# Designing a minibinder for an AraC-family regulator

The target is an AraC-family transcriptional regulator from Bacteroidota.

Target sequence: MQIYNVDDLFTKNIVTPTPLLKANFNFIVFPTNGNFEQQVGNEIKKVSANQALLVMQGEVTSLLRQSKNVKGYYITFDDKILQQFKDQSYFIKLFTVTPIIQLNSNDSKFLEQVCKLIIQELETPKPDEQIVLYLFQSLLLKLLKSSELKKGSSRQFDIAISFRELVYKHYSEHYSINDYAELLHISSNYLNRCVQNVWNKSAKQFTQQFIILQSQNYLQDFSEPISGIAYHLNFSDPSYFGRLFKKLIGISPQEYRMRLSDIKDN

Starting binder: SDKELREVIDLLFEDPDSDKSKSLRFFFLIYFGQFLSMEKFDELLKALKKGNPEKIFEIVKNNLSEKDIKKQIEAVEEFAESLD

Modelled complex:
Amino acid sequence: MQIYNVDDLFTKNIVTPTPLLKANFNFIVFPTNGNFEQQVGNEIKKVSANQALLVMQGEVTSLLRQSKNVKGYYITFDDKILQQFKDQSYFIKLFTVTPIIQLNSNDSKFLEQVCKLIIQELETPKPDEQIVLYLFQSLLLKLLKSSELKKGSSRQFDIAISFRELVYKHYSEHYSINDYAELLHISSNYLNRCVQNVWNKSAKQFTQQFIILQSQNYLQDFSEPISGIAYHLNFSDPSYFGRLFKKLIGISPQEYRMRLSDIKDN
Amino acid sequence: SDKELREVIDLLFEDPDSDKSKSLRFFFLIYFGQFLSMEKFDELLKALKKGNPEKIFEIVKNNLSEKDIKKQIEAVEEFAESLD
């Protein structure tokens, strides 16, 4: 991961809007003062102090506007650092977080202090990579907990969260959407309604997107053909798997695997 | 071509304190950085901040295809013209 003071990225007088580009890595913007507007996909997100914006790799994005005195932190990370976590459930949680995470005052102060500690460690003559990793993990956990505590829960929200946890546990077991609905004691139509209302996608889309994120781990095993990974992950059509992977990750599974090979050889 | 890439990099620093040059450096970072690993993106960002044209050239040549370099040069040049 890398961390920057937002003030130091470039001057506050850059021309906006910037071009629409796909991000080739994940990033978090955490303003401590001021505000900005970011296009993420087809939506415009306004982000201010006590909020964090998460943009996942493969999203089309643009900076539309920023206030003159914006301050905060810009954090970049890729799947390499996520794979160092003992609990891979952070992948599904990161993917299902809304782009805007609302923070209470205590959590906002916690995140700011963690950002300062990461920068302090990186500025030492020989930074300890494990210290940086654990600080970043604490930051991600706080963001995930804050995203789950926003607004009062509803029955539809509770069902959507329970469905997410079942997908995490059973994604490799070839469960249908009907199987998940049965475990939740609801109809498939009602499950789709809950997931659509909470995350603006069908239950099938949600499950497939989670599986694509998990497939990045399987692509590290160069002995497994791409088609075999697709079949193992419950895709009947490897070509569809490849297209969905490229849509979400920004590059094909073959290109992704080639980049992993270059990193390991270095 | 290598000459075209060097000319675009030189343009980034023609009037380095101007809002035009600052915007060009940011757009260069975005257009070329989209092909880079996170580590190489960071190296490019630092080279742009320090004003190190040879390091910028090295990062781009070693990490992008000639086809992608040509396409992004055209994008930066088109943006530069829009600022005039």

All structures and binding effects described here are computed, not measured.

## Helix 2 and the target's Phe10–Pro19 loop

Trial 1 makes the binder changes K22F, L29F and S37A, and predicted binding is weaker. Lys22 and Leu29 only graze the target, whereas Phe22 lies against target Phe10 and Asn13, and Phe29 against Tyr4 and Leu9. Position 37 makes no steady contact either way. The binder also shifts and its Phe79 leaves target Val15, so the added bulk may disturb the wider fit.

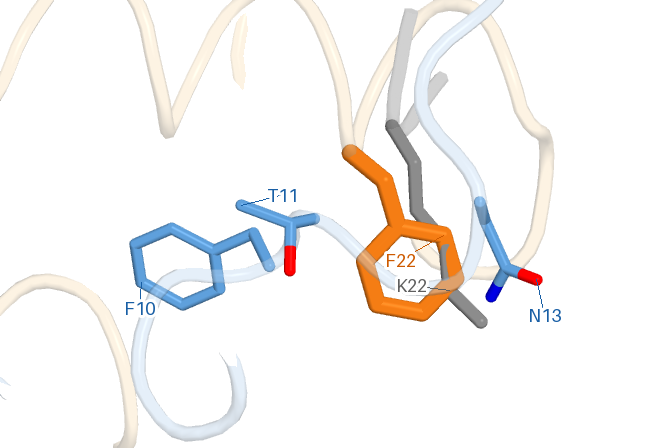
K22F beside target Phe10, Thr11 and Asn13, with the old side chain gray, the new one orange and target residues blue. In every panel, a dashed line is a polar contact in that particular model; the description keeps to bonds found in a majority of the models.

Trial 2, S23W with D42F, ranks worse than the incumbent, still the starting design. Binder Ser23 hydrogen-bonds to the backbone of target Val15, and binder Asp42, on helix 3, to target Tyr4. Large aromatics may suit these small polar sites poorly, but the variant cannot be placed reliably, so its contacts are unknown.

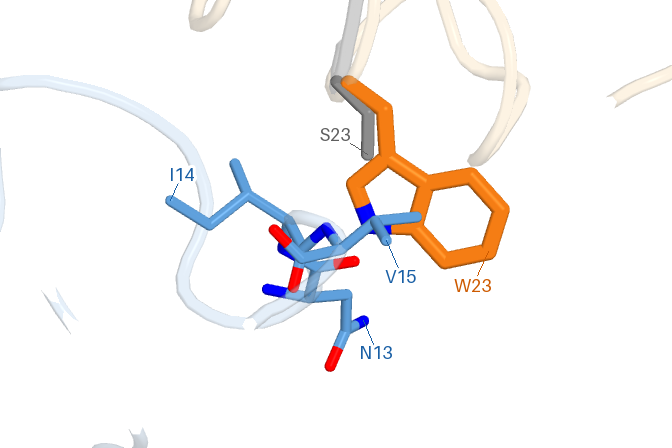
S23W, laid onto the earlier pose, near target Asn13, Ile14 and Val15.

In trial 3, F27K, L36P and L48W are strongly disfavored by the calculation, and the binding geometry becomes uncertain. In the incumbent, binder Phe27 covers target Thr18 and Pro19, Leu36 brushes target Asn24, and Leu48 meets target Phe10. A charge on a nonpolar patch, a constrained loop or an oversized ring could each be responsible.

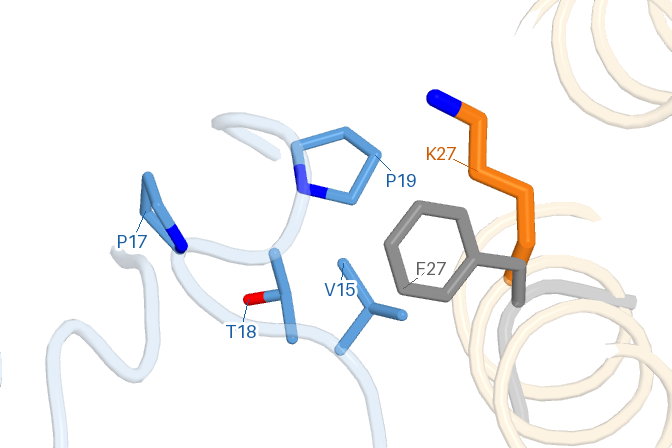
F27K, laid onto the earlier pose, near target Val15, Pro17, Thr18 and Pro19.

Trial 4 tests R25H, which is predicted to be harmless but no improvement, so the incumbent stays. Binder Arg25 only skims target Phe10, and histidine makes no steady contact, suggesting there is little to lose here.

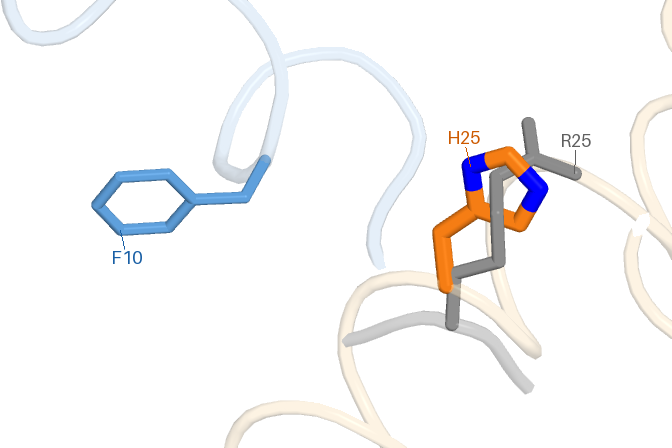
R25H beside target Phe10.

With F27L and L36R, trial 5 is predicted to bind more weakly. Binder Leu27 keeps target Pro19 but loses Thr18, and binder Leu48 slips off target Phe10. The new Arg36 reaches target Arg259, a like charge. Either the reduced nonpolar cover or that pairing could explain the drop.

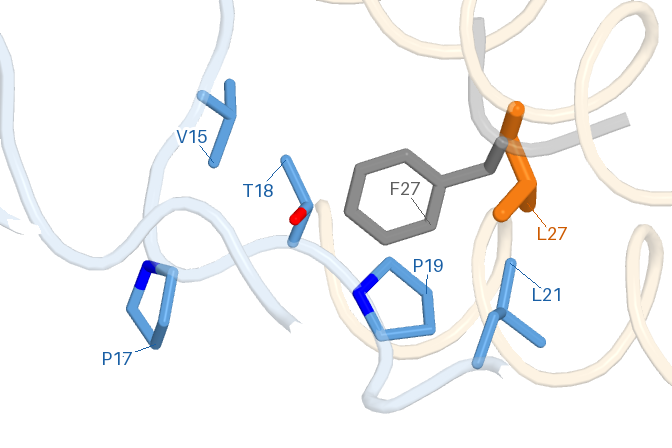
F27L among target Val15, Pro17, Thr18, Pro19 and Leu21.

## Where helix 2 turns into helix 3

Trial 6 makes the single change Q34W and ranks far worse, with no dependable placement on the target. The incumbent's Gln34 hydrogen-bonds through its backbone to target Asn24. Tryptophan has the same backbone atoms, so the trouble presumably comes from its side chain.

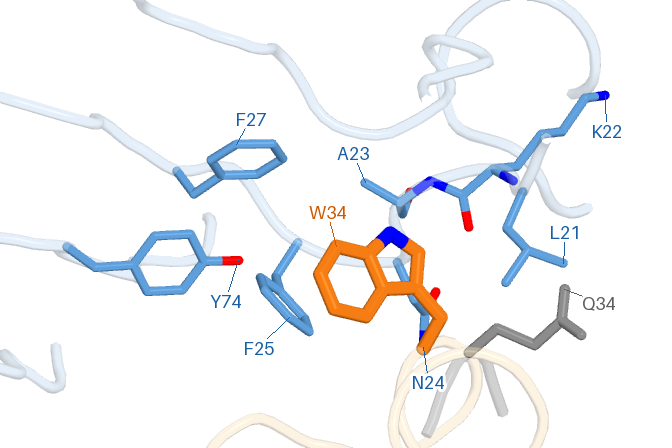
Q34W, laid onto the earlier pose, near target Leu21 through Phe25, Phe27 and Tyr74.

Trial 7 tries Q34V, and predicted binding is much weaker, again without a settled geometry. Valine is small, so bulk cannot explain both results. The site may prefer a flexible, polar side chain, though the contacts do not establish why.

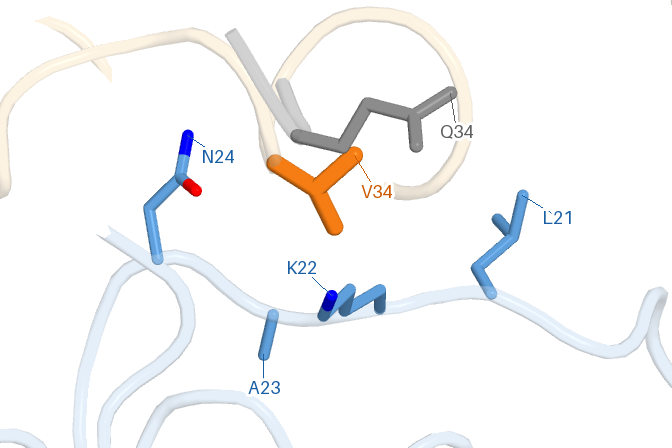
Q34V beside target Leu21, Lys22, Ala23 and Asn24.

Trial 8 pairs M38Q with F79L and is disfavored by the calculation. Binder Met38 nestles among target Met1, Thr76 and Phe77, while binder Phe79, on helix 5, rests on target Val15. Glutamine brings an amide into a largely nonpolar site and leucine offers less surface, but the variant's position is too uncertain to say which matters.

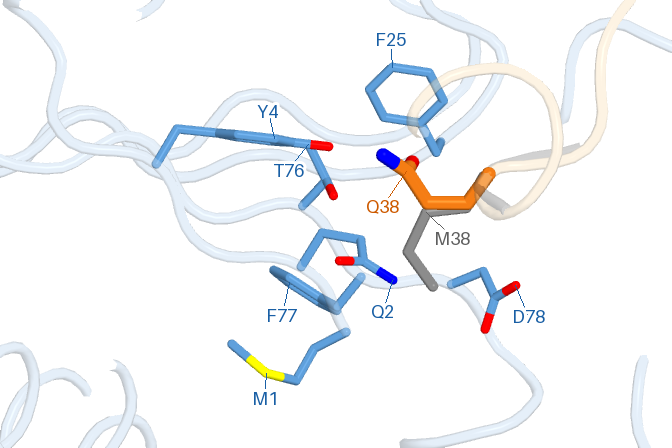
M38Q, laid onto the earlier pose, near target Met1, Gln2, Tyr4, Phe25, Thr76, Phe77 and Asp78.

## Around target Phe10 and Phe25

Trial 9 introduces K22N alone. It ranks better and becomes the incumbent. Like the lysine, binder Asn22 makes only light contact with target Phe10 and Ile14, now adding Lys12. Removing a positive charge near that lysine may help, and a short amide suits a loop's exposed backbone. Elsewhere, binder Ile30 gains target Pro19, while Gln34 loses its backbone bond to target Asn24.

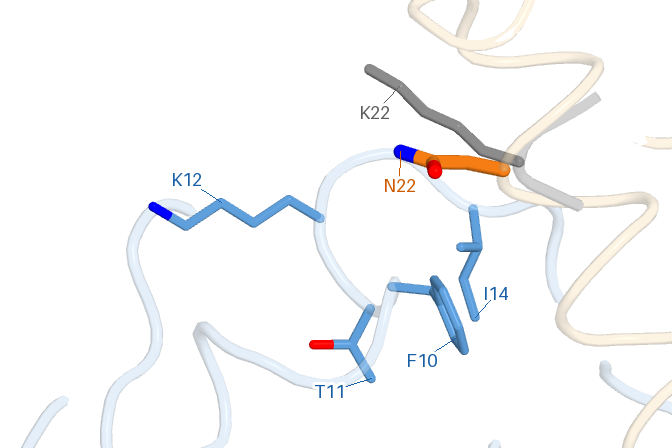
K22N beside target Phe10, Thr11, Lys12 and Ile14.

In trial 10, F26A, Y31A and M38Q are together predicted to be very harmful, and no reliable complex emerges. The alanines remove the binder rings covering target Phe10, Ile14 and Thr18 (Phe26) and Pro19 (Tyr31). Glutamine replaces the methionine lying against target Phe25 and Phe77. Lost nonpolar surface is the likely cause, though no single change is isolated.

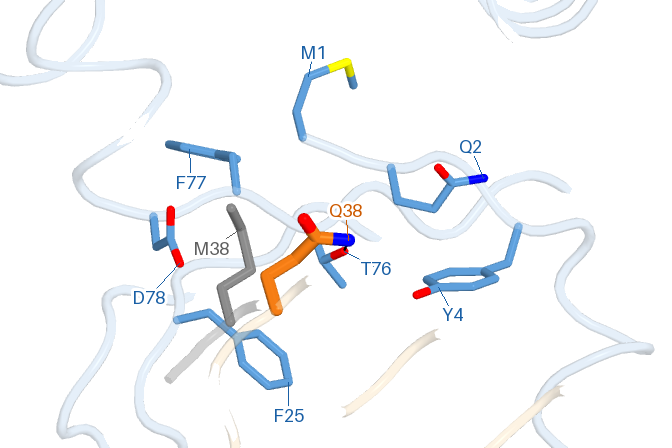
M38Q near target Met1, Gln2, Tyr4, Phe25, Thr76, Phe77 and Asp78.

Trial 11 combines G33Q with L45F. Predicted binding is stronger, and both changes join Asn22 in the incumbent. Binder Gly33 makes no steady contact, but Gln33 hydrogen-bonds to the backbone of target Lys22 and Asn24 and leans on Phe25. Binder Phe45 keeps leucine's contacts with target Tyr4 and Leu9 and extends to Asp8 and Phe10. Both plausibly fill unused space, and the credit cannot be divided.

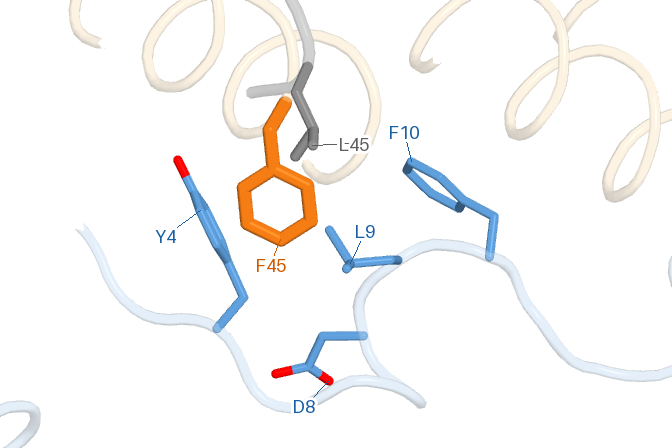
L45F against target Tyr4, Asp8, Leu9 and Phe10.

Trial 12 brings F26Y, M38V and K71R, a set that is favored by the calculation and carried forward. Binder Tyr26 keeps a ring on target Phe10, Thr11 and Ile14, though it lets go of Thr18. Val38 holds target Phe25, Thr76 and Phe77 and trades Asp78 for Met1, a sensible exchange for a nonpolar side chain. On helix 5, Arg71 reaches target Gln220, where lysine has no steady partner. Any of these could supply the gain.

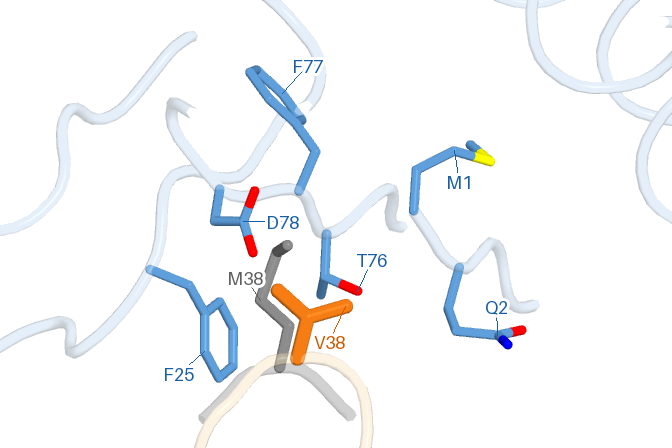
M38V, with the old binder laid onto the new pose, near target Met1, Gln2, Phe25, Thr76, Phe77 and Asp78.

Trial 13, Q33F with E74A, is predicted to bind more weakly. Binder Phe33 spreads over target Ala23, Phe25, Phe27 and Thr61 and bonds backbone to backbone with Asn24, but glutamine's side-chain hydrogen bonds are gone. Ala74 gives up the salt bridge from binder Glu74 to target Lys264. Binder Asn22 also loses the hydrogen bonds it makes in this incumbent to the backbone of target Phe10 and Lys12. The extra nonpolar contact apparently does not repay these polar losses.

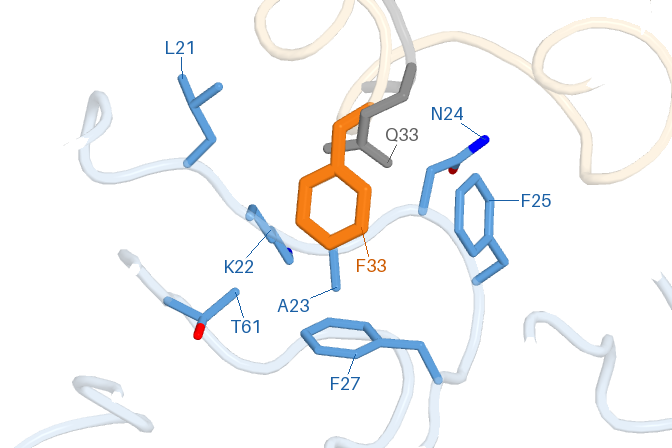
Q33F among target Leu21 through Phe25, Phe27 and Thr61.

Trial 14 makes R25A, D42H and K55E, and ranks worse. Binder Ala25 still touches target Phe10, and position 55 remains without a steady partner. Binder Asp42 hydrogen-bonds to target Gln2 and Tyr4, whereas His42 keeps only the bond to Tyr4. Binder Lys49 also loses its salt bridge to target Asp8, and Asn22 its hold on Phe10. A thinner polar network is a plausible cause.

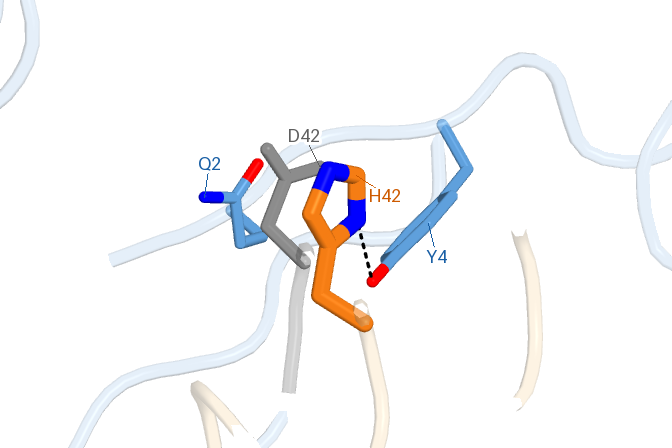
D42H beside target Gln2 and Tyr4.

## Helix 5 and the start of helix 2

In trial 15, K67M, E74D and E78D are predicted to be harmful. Binder position 67 has no steady contact before or after. Glu74 forms its salt bridge with target Lys264, while Glu78 lies along target Ile263 and Lys264 and bonds to the latter's backbone. Neither aspartate keeps these contacts. The charge is the same but the chain is a carbon shorter, which suggests that reach matters.

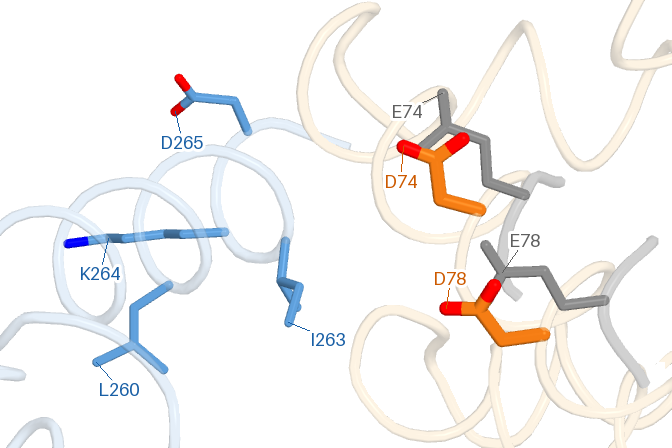
E78D and E74D facing target Leu260, Ile263, Lys264 and Asp265.

For trial 16, with D19E, N22S and L83M, predicted binding is weaker. Binder Glu19 touches target Asn13 as aspartate does, and Met83 loses leucine's faint contact with target Val15. The clearest difference is Ser22, which merely grazes target Phe10 and lacks asparagine's hydrogen bonds to the loop backbone, perhaps because it is too short.

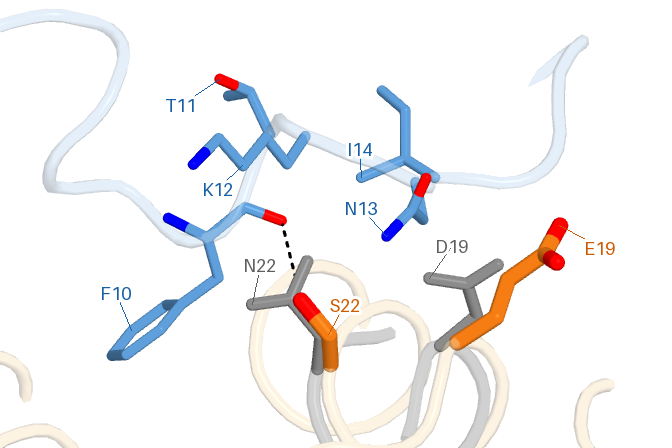
N22S and D19E beside the target loop from Phe10 to Ile14.

Trial 17 couples D19E with N62D and is disfavored by the calculation. Binder position 19 still touches target Asn13, and position 62 has no steady target contact in either form. The contacts do not explain this result. Since D19E also appears in trial 16, that drop cannot be assigned to N22S alone.

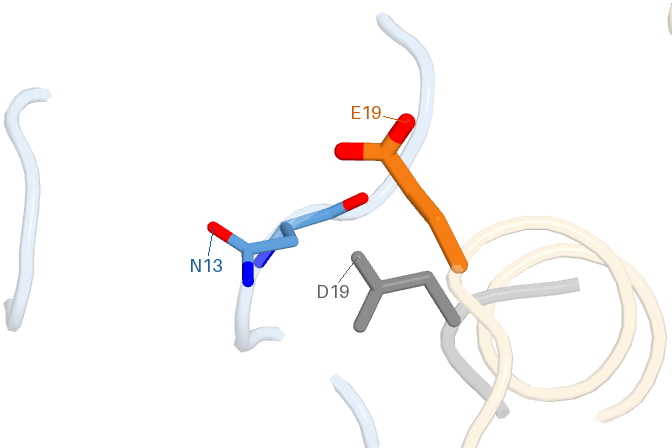
D19E beside target Asn13.

## What the target wants

The best design is the incumbent from trial 12, carrying K22N, F26Y, G33Q, M38V, L45F and K71R. It ranks far better than the start, and its interface is predicted with confidence.

Final binder: SDKELREVIDLLFEDPDSDKSNSLRYFFLIYFQQFLSVEKFDELFKALKKGNPEKIFEIVKNNLSEKDIKRQIEAVEEFAESLD

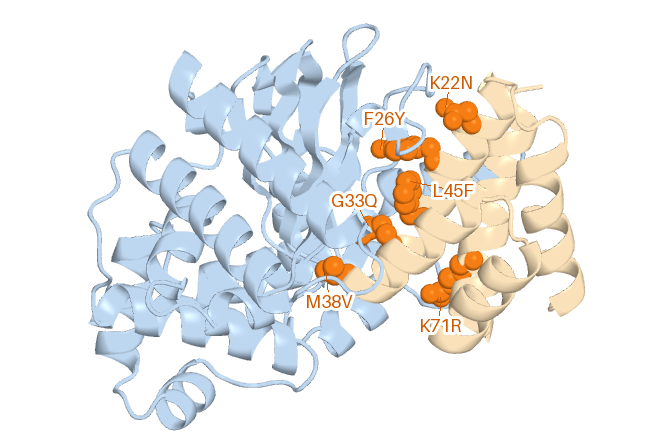
The final complex, with the target pale blue, the binder pale orange and side chains that differ from the start as orange spheres.

The predictions favor a nonpolar core built from binder helices 2 and 3. Aromatic Tyr26, Phe27 and Tyr31, with Ile30, cover the target's stretch from Phe10 to Leu21. Phe45 and Leu48 close in on target Phe10, while compact Val38 and aromatic Phe41 meet target Phe25 and its neighbors.

Around that core, they favor polar side chains of the right length. Binder Asn22 and Gln33 bond to exposed target backbone, Asp42 to target Gln2 and Tyr4, and Lys49 pairs with target Asp8. On helix 5, long Glu74 and Glu78 reach target Lys264, and Arg71 meets target Gln220.

The clearest things to avoid are tryptophan and valine at binder position 34, each tested alone. Evidence from combined changes also argues against shrinking the core aromatics, putting polar residues at 27 or 38, shortening the helix 5 glutamates, and placing large rings at 22, 23, 33 or 42, even where they add contact.